A nanobody against centromere protein M

The binder covers a surface of centromere protein M made up of an exposed strand, a neighboring helix and the loop that follows the strand. All structures and binding effects described here come from computation, and none has been measured.

Target sequence: MAVLRPQDQLPGLNTATILLVGTEDALLQQLADSMLKEDCASDLKVHLAQSLPLPSNVTRPRIDLIVFVVNLHSKYSLQNVEESLRHVDAAFFLGKVGFLATGAGRDSHCSVHRNTVLRLAQAYRSPLLFCDLEVDSFRVSMAQRLVRMLQVCAGHVPGVSALNLLSLMGSSENPSAEGL

Starting nanobody: QVQLVETGGGLVQAGGSLRLSCAASGRTFSFYSMAWFRQAPGTEREFVALISSSGSTNYADSVKGRFVISRDNDKNMAYLQMNSLKSEDTAIYYCGASLIESYSGPGSRDFISYWGQGTQVTVSS

This is the structural model for those sequences.
């Protein structure tokens, strides 16, 4: 009688899937393109949604990390994210959600106060990052950070769990316009 | 990496039906979103249909109700059932595989990571 062994290691679990949520369709697409160009060991997939919940005809996809993108020059962008957050299962807020605010580096007269987004991220116990995604070099750098975060959330980084996500990201890059 | 091969094209009378097949080689077929695009002479490649890795579908307005996209992950196949064909459906049909899935609108050719070589569909009046 031969002993059946599973195929050692489940290499099909080398997949890592991120969901980007936000109203900035072109910026989300550019960020996704930059992430997929990164050379990494994980098989990456990106989902793009303007809002949550996903359309009712969608079978719920497997997602390892959700990143909400807020445009600091659009109150609609913030409102859309706030409403979308109500549709996220509580288990995601154990290190599998992040916030990304764009537009912080342009003008001190943003429509959305930076402290409002900071308080939102704190209320959901999730990290907040700042990046002007329209600037290619900044977007590429952020894509690299997001790929690393995604790999942690998918369990692809030995000895690091999703609960360590804040320490790997740095809690946030607090812009010089902090007096907000 | 995935390689894609389309079959099933040909000549058909208006009002008729064809079923296109897309065979994928590679162990990660179920991971990709699969799409069909088409290109008529003198035009850009245009979106026809998409089926996500989870089975969700999206169609161009011009084909809704007439075309049905499907997939068989066990056989690494995607299909396009084309019914009620019109002369304006004449084009080269391309299968595509994508690592980006968008829920906000019709599929973009810019999301396609891998393309097949195409199969000609000709609808005669």
């Amino acid at each position: 009688m031969a002993v059946l062994r599973p195929q050692d290691q489940l290499p099909g679990l080398n997949t890592a899937t991120i969901l980007l949520v936000g109203t900035e369709d072109a910026l989300l697409q550019q960020l996704a393109d930059s992430m997929l160009k990164e050379d990494c060991a994980s098989d990456l997939k990106v989902h793009l949604a303007q809002s949550l919940p996903l359309p009712s005809n969608v079978t719920r996809p497997r997602i390892d990390l959700i990143v909400f993108v807020v445009n600091l020059h659009s109150k609609y962008s913030l409102q859309n994210v706030e409403e979308s957050l109500r549709h996220v299962d509580a288990a995601f807020f154990l290190g599998k959600v992040g916030f990304l605010a764009t537009g912080a580096g342009r003008d001190s007269h943003c429509s959305v106060h930076r402290n409002t987004v900071l308080r939102l991220a704190q209320a959901y116990r999730s990290p907040l990052l700042f990046c002007d995604l329209e600037v290619d070099s900044f977007r590429v750098s952020m894509a690299q950070r997001l790929v690393r975060m995604l790999q942690v959330c998918a369990g692809h980084v030995p000895g690091v769990s999703a609960l360590n996500l804040l320490s790997l990201m740095g809690s946030s890059e607090n812009p010089s316009a902090e007096g907000l | 990496q995935v390689q894609l091969v389309e079959t099933g094209g040909g000549l058909v009378q208006a009002g008729g039906s064809l079923r296109l097949s897309c065979a994928a080689s590679g162990r990660t077929f179920s991971f990709y979103s699969m799409a069909w695009f088409r290109q008529a002479p003198g035009t850009e490649r245009e979106f026809v249909a998409l089926i996500s890795s989870s089975g969700s579908t999206n169609y161009a307005d011009s084909v809704k109700g007439r075309f049905v996209i499907s997939r068989d992950n066990d056989k690494n196949m995607a299909y396009l059932q084309m019914n009620s064909l019109k002369s304006e459906d004449t084009a080269i049909y391309y299968c595509g595989a994508s690592l980006i899935e968008s829920y906000s609108g019709p599929g973009s050719r810019d999301f396609i990571s891998y393309w097949g070589q195409g199969t000609q569909v000709t609808v005669s009046s």

Residues are numbered sequentially along each chain, without an antibody numbering scheme. The nanobody's CDR3 pairs its backbone with V46 and L48 of the target strand and reaches A32 and L36 of the helix. CDR1 lies near the target's D43 and K45, and CDR2 extends to the loop around T59. Each variant is built from and compared with the reference, the best design up to that point. Replaced residues always belong to the nanobody, and their contact partners to the target.

(1) The first variant combines F31->Y, Y103->N and F111->T. In CDR1, F31 rests against T15 and D43 through K45. In CDR3, Y103 hydrogen-bonds to H47 and lies against L54, P55 and V58, while F111 meets Q29 and L48. The variant is predicted to bind far more weakly, and it cannot be placed reliably on the target. Removing two aromatic rings plausibly costs much nonpolar contact, although the replacements cannot be judged separately.

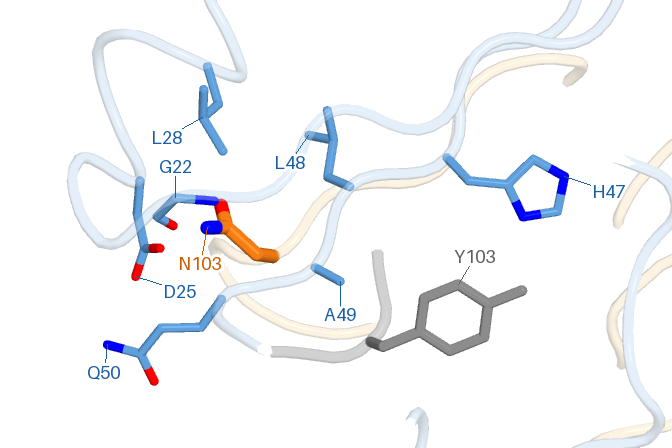
Y103->N near target H47, L48 and A49, with the variant superposed on the reference pose, the old side chain in gray, the new in orange and target residues in blue. In every panel, a dashed line is a polar contact in that particular model; the discussion ignores those that don't recur across predictions.

(2) S54->G and S56->D alter CDR2, where both serines hydrogen-bond to the backbone of T59, and L99->R replaces a CDR3 leucine lying against L36. Computed binding goes up, and this variant becomes the reference. G54 bonds to T59 through its backbone, and D56 contacts V58 and bonds to both the backbone and side chain of T59. R99 keeps the L36 contact and the pairing with V46 while adding a hydrogen bond to the L36 backbone. Arginine may suit this site because it combines a nonpolar stem with a hydrogen-bonding tip. Y103 also gains contact with A49.

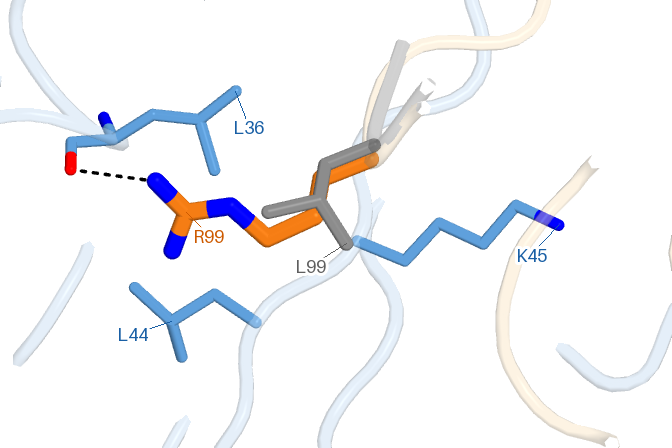
L99->R beside target L36, L44 and K45.

(3) The next replacements are S33->F, I100->L and F111->I. S33 hydrogen-bonds to K45, I100 sits against A32, L36 and L48, and F111 now contacts just Q29. The modelled interface deteriorates sharply. F33 cannot accept a hydrogen bond from the lysine, L100 trades L36 for V46, and I111 only grazes Q29. A poorer fit to the helix is a likely part of the cost.

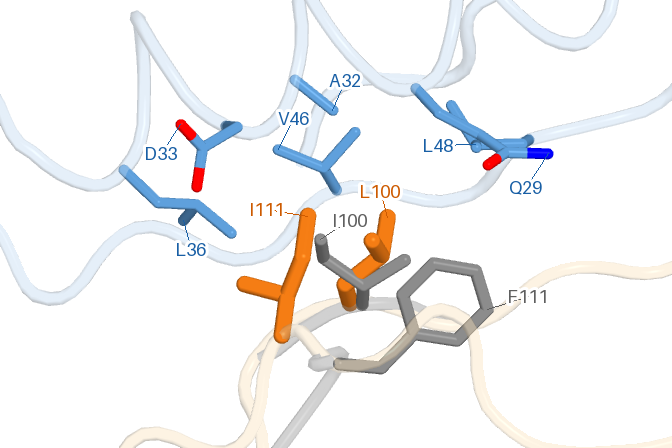
I100->L and F111->I with target Q29, A32, L36, V46 and L48.

(4) F31->Y is joined by S53->R, at another serine bonded to K45, and F111->S, at the ring beside Q29. Together they are predicted to diminish binding greatly. Y31 retains only K45, R53 and S111 hardly reach their partners, and the salt bridge from the nanobody's E101 to K45 disappears, as does a bond from D56 to T59. A positive charge next to the lysine is probably unfavorable.

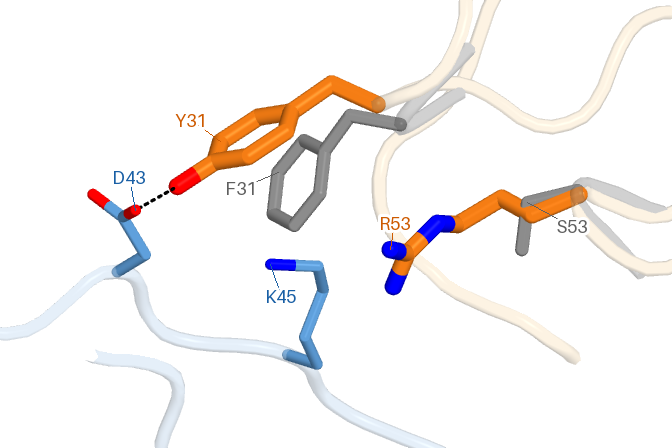
F31->Y and S53->R near target D43 and K45, with the reference superposed on the variant's pose.

(5) Y32->F changes a CDR1 residue that only brushes K45, while R99->Y and Y103->L change the residues facing L36 and H47, respectively. Computed binding falls steeply, and no dependable pose emerges. Leucine cannot reproduce the tyrosine's hydrogen bond to H47, and a rigid ring at 99 may fit less well than a flexible arginine.

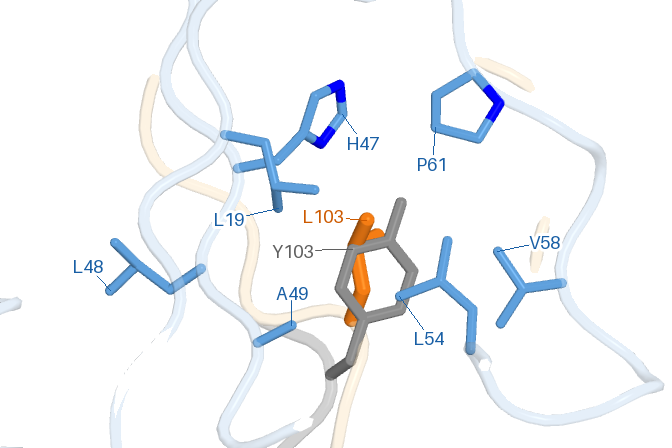
Y103->L among target H47, A49, L54, V58 and P61.

(6) This variant carries D56->T, R99->K and S104->D, at residues that hydrogen-bond to the backbone of T59, L36 and Q50, respectively. It is predicted to bind more weakly. T56 has only glancing contact with the loop, and K99 stays against L36 but loses the bond to its backbone. D104 keeps its bond and adds contact with Q50, so the loss more likely arises at 56 or 99. Positive charge alone appears not to reproduce arginine's role.

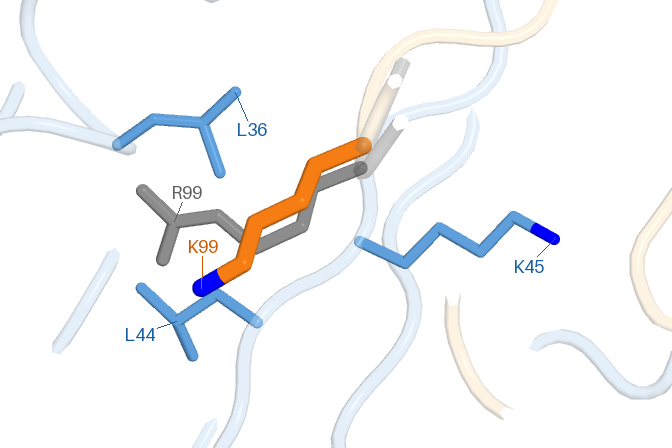
R99->K beside target L36, L44 and K45.

(7) R27->E and S98->N replace residues with no persistent target contact, and S33->M replaces a hydrogen-bond partner of K45. Computed binding is essentially unchanged, and the reference stays. None of the new side chains engages the target consistently. F31 loses its T15 contact and its backbone bond to K45, while R99 shifts its bond from L36 to L44. The contacts do not explain why these losses cost so little, but the serine at 33 seems dispensable.

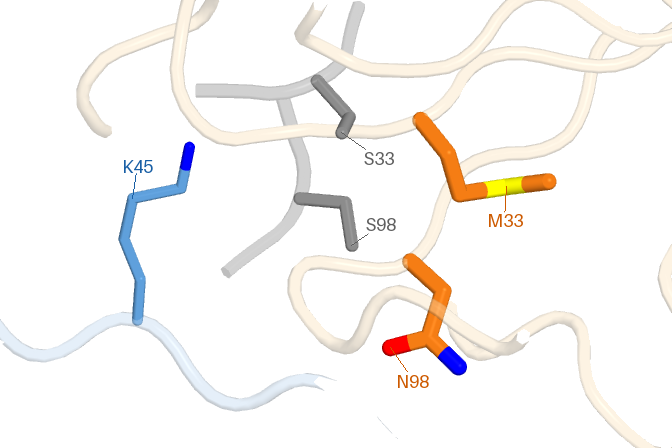
S33->M and S98->N near target K45.

(8) F31->H and S53->W alter residues touching K45, and I100->K alters the isoleucine against A32, L36 and L48. The prediction is for much weaker binding, with no settled arrangement of the complex. Burying a lysine in that nonpolar patch would be costly, and tryptophan may be too large for the serine's place.

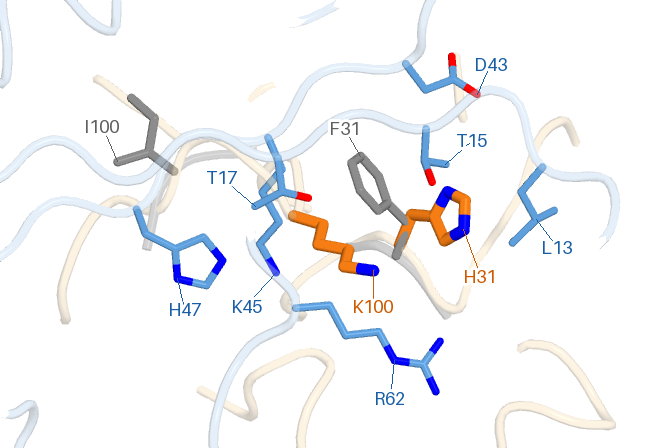
I100->K and F31->H, superposed on the reference pose, with target T15, D43, K45 and H47.

(9) T28->I and Y32->K change CDR1 residues in light contact with T15 and D43, and with K45, respectively. F111->T changes the ring against Q29. The modelled interface deteriorates. I28 settles against T15, but K32 finds no lasting partner and T111 scarcely reaches Q29. The lost ring or the added charge near K45 may outweigh the new contact.

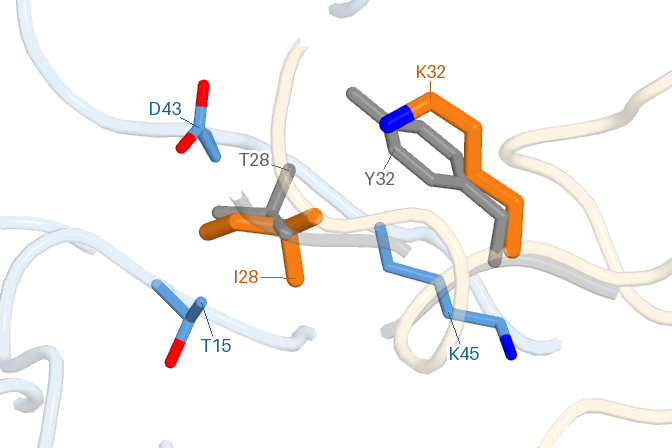
T28->I and Y32->K near target T15, D43 and K45.

(10) F31->Y, at the site beside T15 and D43 through K45, comes with R99->A at the L36 contact and S102->T at a CDR3 residue skimming L48. Computed binding goes down a long way. Y31 loses contact with D43 and L44, A99 cannot bond to the L36 backbone, and T102 adds nothing. S104 also loses its bond to Q50. Weakening at several points probably accounts for the result.

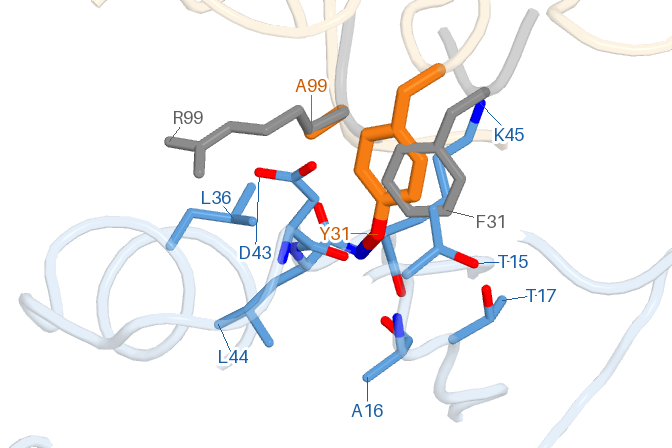
F31->Y and R99->A with target T15, L36, D43, L44 and K45.

(11) T28->R, at the threonine lightly touching T15 and D43, accompanies F31->Y and F111->Y, which add hydroxyls to the rings against the strand and Q29. This variant is predicted to bind much more weakly. Yet R28 forms a salt bridge with D43, Y31 bonds to the backbone of D43 and K45, and Y111 contacts both Q29 and L48. These gains leave the outcome unexplained. Every variant with Y31 has fared badly, which suggests, without isolating the cause, that a polar ring is ill suited there.

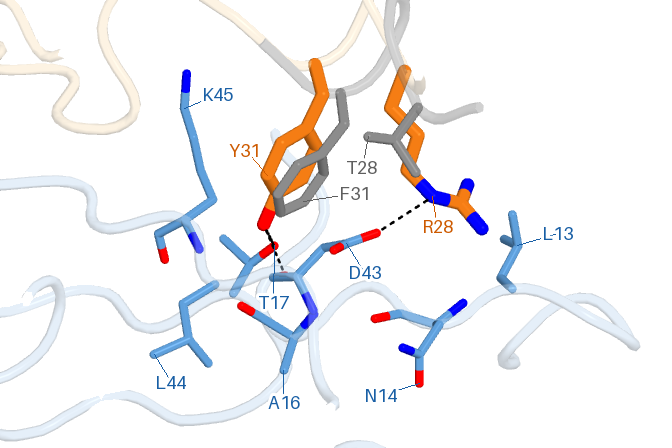
F31->Y and T28->R near target D43, L44 and K45.

(12) F31->I replaces the ring against T15 and D43 through K45, while S33->D and S104->D replace the serines bonded to K45 and Q50. The combination is predicted to boost binding and becomes the reference, retaining G54, D56 and R99. I31 keeps T15, D43 and the backbone bond to K45. D33 forms a salt bridge with K45, D104 adds contact with Q50, and the nanobody's T28 now bonds to D43. A second carboxylate beside the lysine is an appealing explanation, but the credit is shared. D104 also appeared in the weaker variant 6, so its own value is uncertain.

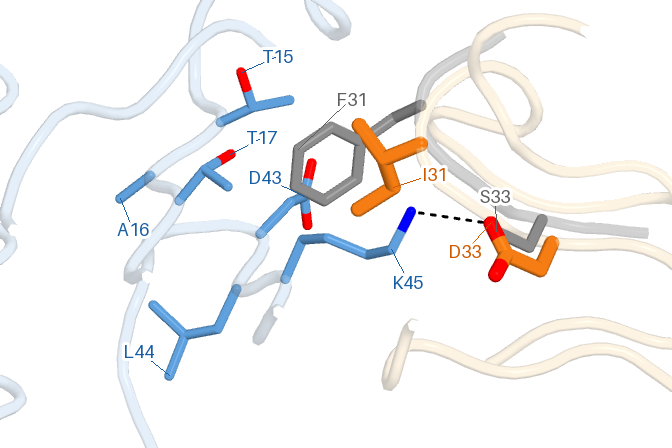
F31->I and S33->D with target T15, D43, L44 and K45.

(13) R27->H and E101->D change residues that form salt bridges in this reference, with D43 and K45 respectively. S102->W enlarges the residue skimming L48. The modelled interface deteriorates severely. H27 makes a hydrogen bond in place of the salt bridge, and D101 keeps its backbone pairing but loses K45 and H47. W102 reaches D25, L28 and L48, evidently without compensating. Aspartate is probably too short to do the glutamate's job.

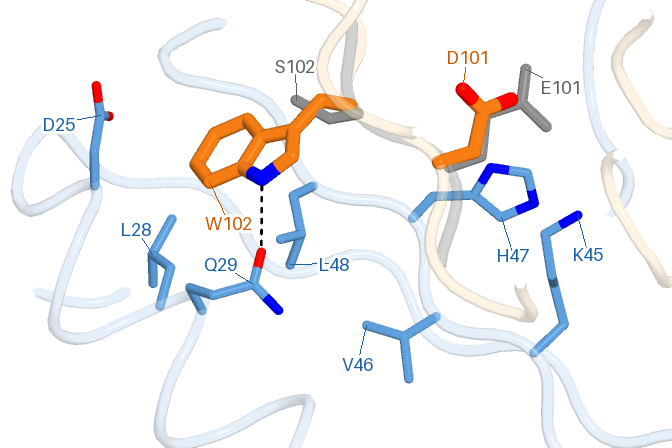
E101->D and S102->W with target D25, L28, K45, H47 and L48.

(14) D33->G and S53->N replace two partners of K45, and R99->N replaces the arginine bonded to the L36 backbone. A large drop in computed binding follows. G33 and N53 are left at the fringe of K45, while N99 still touches L36 but bonds to the L44 backbone instead. Stripping the lysine of polar partners is a likely cause.

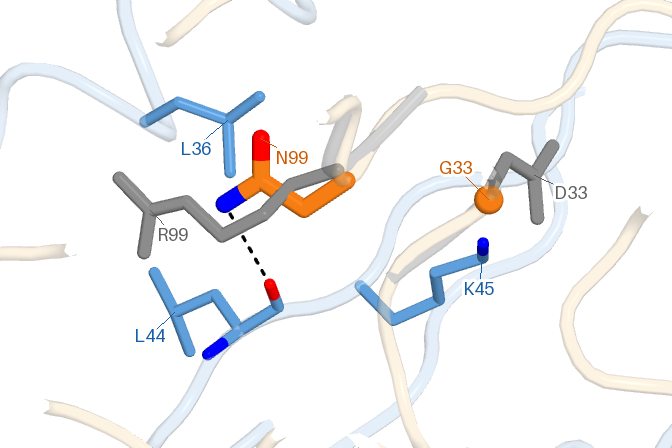
R99->N and D33->G near target L36, L44 and K45.

(15) S102->Q, Y103->F and D104->I alter consecutive CDR3 residues that respectively skim L48, bond to H47 and L48, and bond to Q50. Binding is predicted to be far weaker. Q102 rests against L48, and F103 keeps the ring's nonpolar contacts and adds P61. However, the H47 hydrogen bond and this residue's backbone pairing with L48 are gone, and I104 leaves Q50. Nonpolar contact alone seems insufficient at this end of the strand.

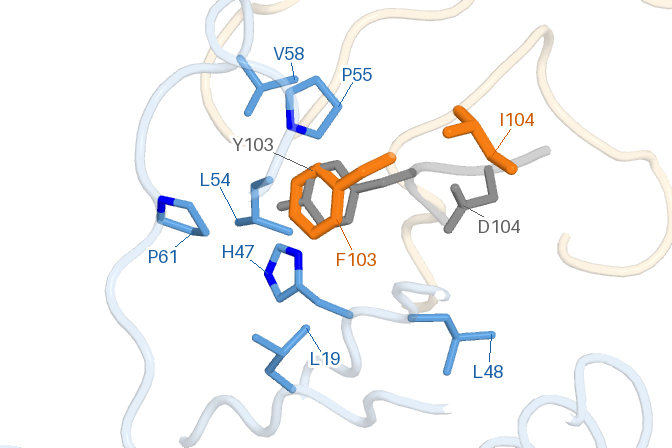
Y103->F and D104->I with target H47, L48, L54, P55, V58 and P61.

(16) S53->W and E101->L replace polar partners of K45, and R99->W replaces the arginine at L36. These changes are predicted to diminish binding drastically, and the nanobody's position becomes uncertain. The lysine would face nonpolar groups in place of a hydroxyl and a carboxylate, and two tryptophans may crowd the interface.

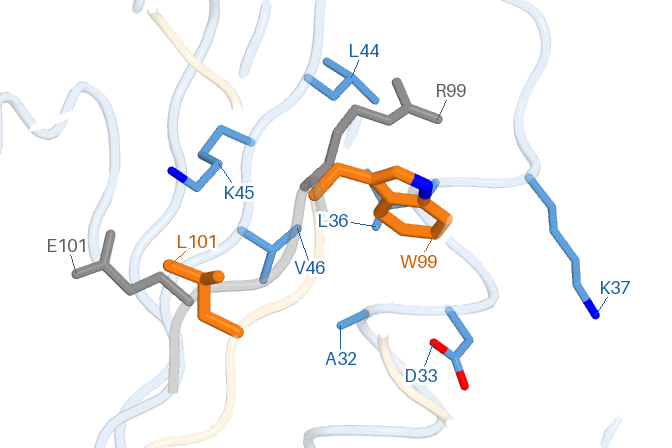
R99->W and E101->L, superposed on the reference pose, with target L36, L44, K45 and V46.

(17) D56->N, R99->G and Y103->A change the residues engaging T59, L36 and the region around H47. Computed binding goes down sharply, with no credible placement on the target. Glycine and alanine remove large side chains from the CDR3 segment that pairs with the strand, and the glycine may also loosen it.

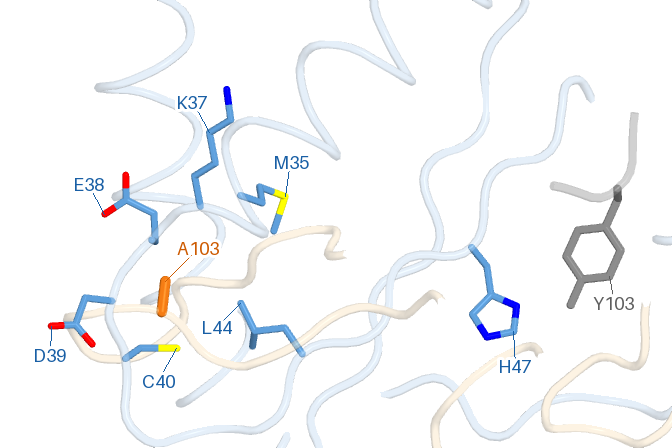
Y103->A, superposed on the reference pose, with target residues including L44 and H47.

The best design overall is variant 12, which carries F31->I, S33->D, S54->G, S56->D, L99->R and S104->D. It is predicted to bind far more tightly than the starting nanobody, and its interface is modelled with confidence.

Final nanobody: QVQLVETGGGLVQAGGSLRLSCAASGRTFSIYDMAWFRQAPGTEREFVALISSGGDTNYADSVKGRFVISRDNDKNMAYLQMNSLKSEDTAIYYCGASRIESYDGPGSRDFISYWGQGTQVTVSS

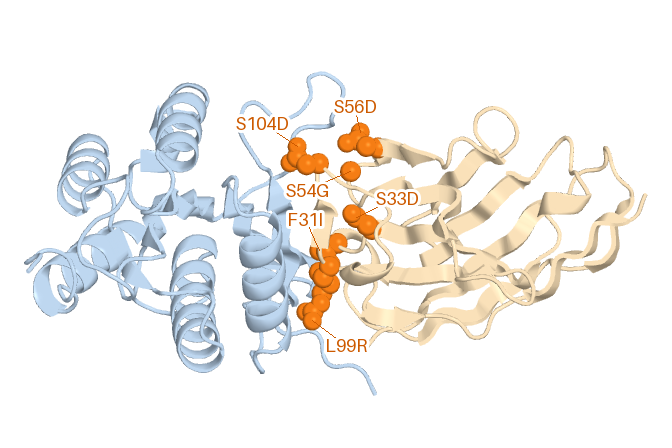
The final complex, with the target in pale blue, the nanobody in pale orange and side chains that differ from the start as orange spheres.

The predictions favor a binder whose CDR3 backbone, at 99, 101 and 103, pairs with the target's V46 and L48. Around K45 they favor glutamate at 101, aspartate at 33 and a small serine at 53. The helix is best served by arginine at 99, isoleucine at 100 and phenylalanine at 111, and the region around H47 by tyrosine at 103, with both its ring and its hydroxyl. At the margins, the preferred design offers isoleucine at 31 to T15, R27 and T28 to D43, and aspartates at 56 and 104 to T59 and Q50.

The predictions disfavor polar rings at 31, bulky or positive groups at 53, a charge at 100, a shorter or nonpolar residue at 101, and each replacement tried for R99, Y103 and F111. Because every variant changes three residues at once, these preferences are inferred from combinations, and additional contacts alone do not ensure tighter predicted binding.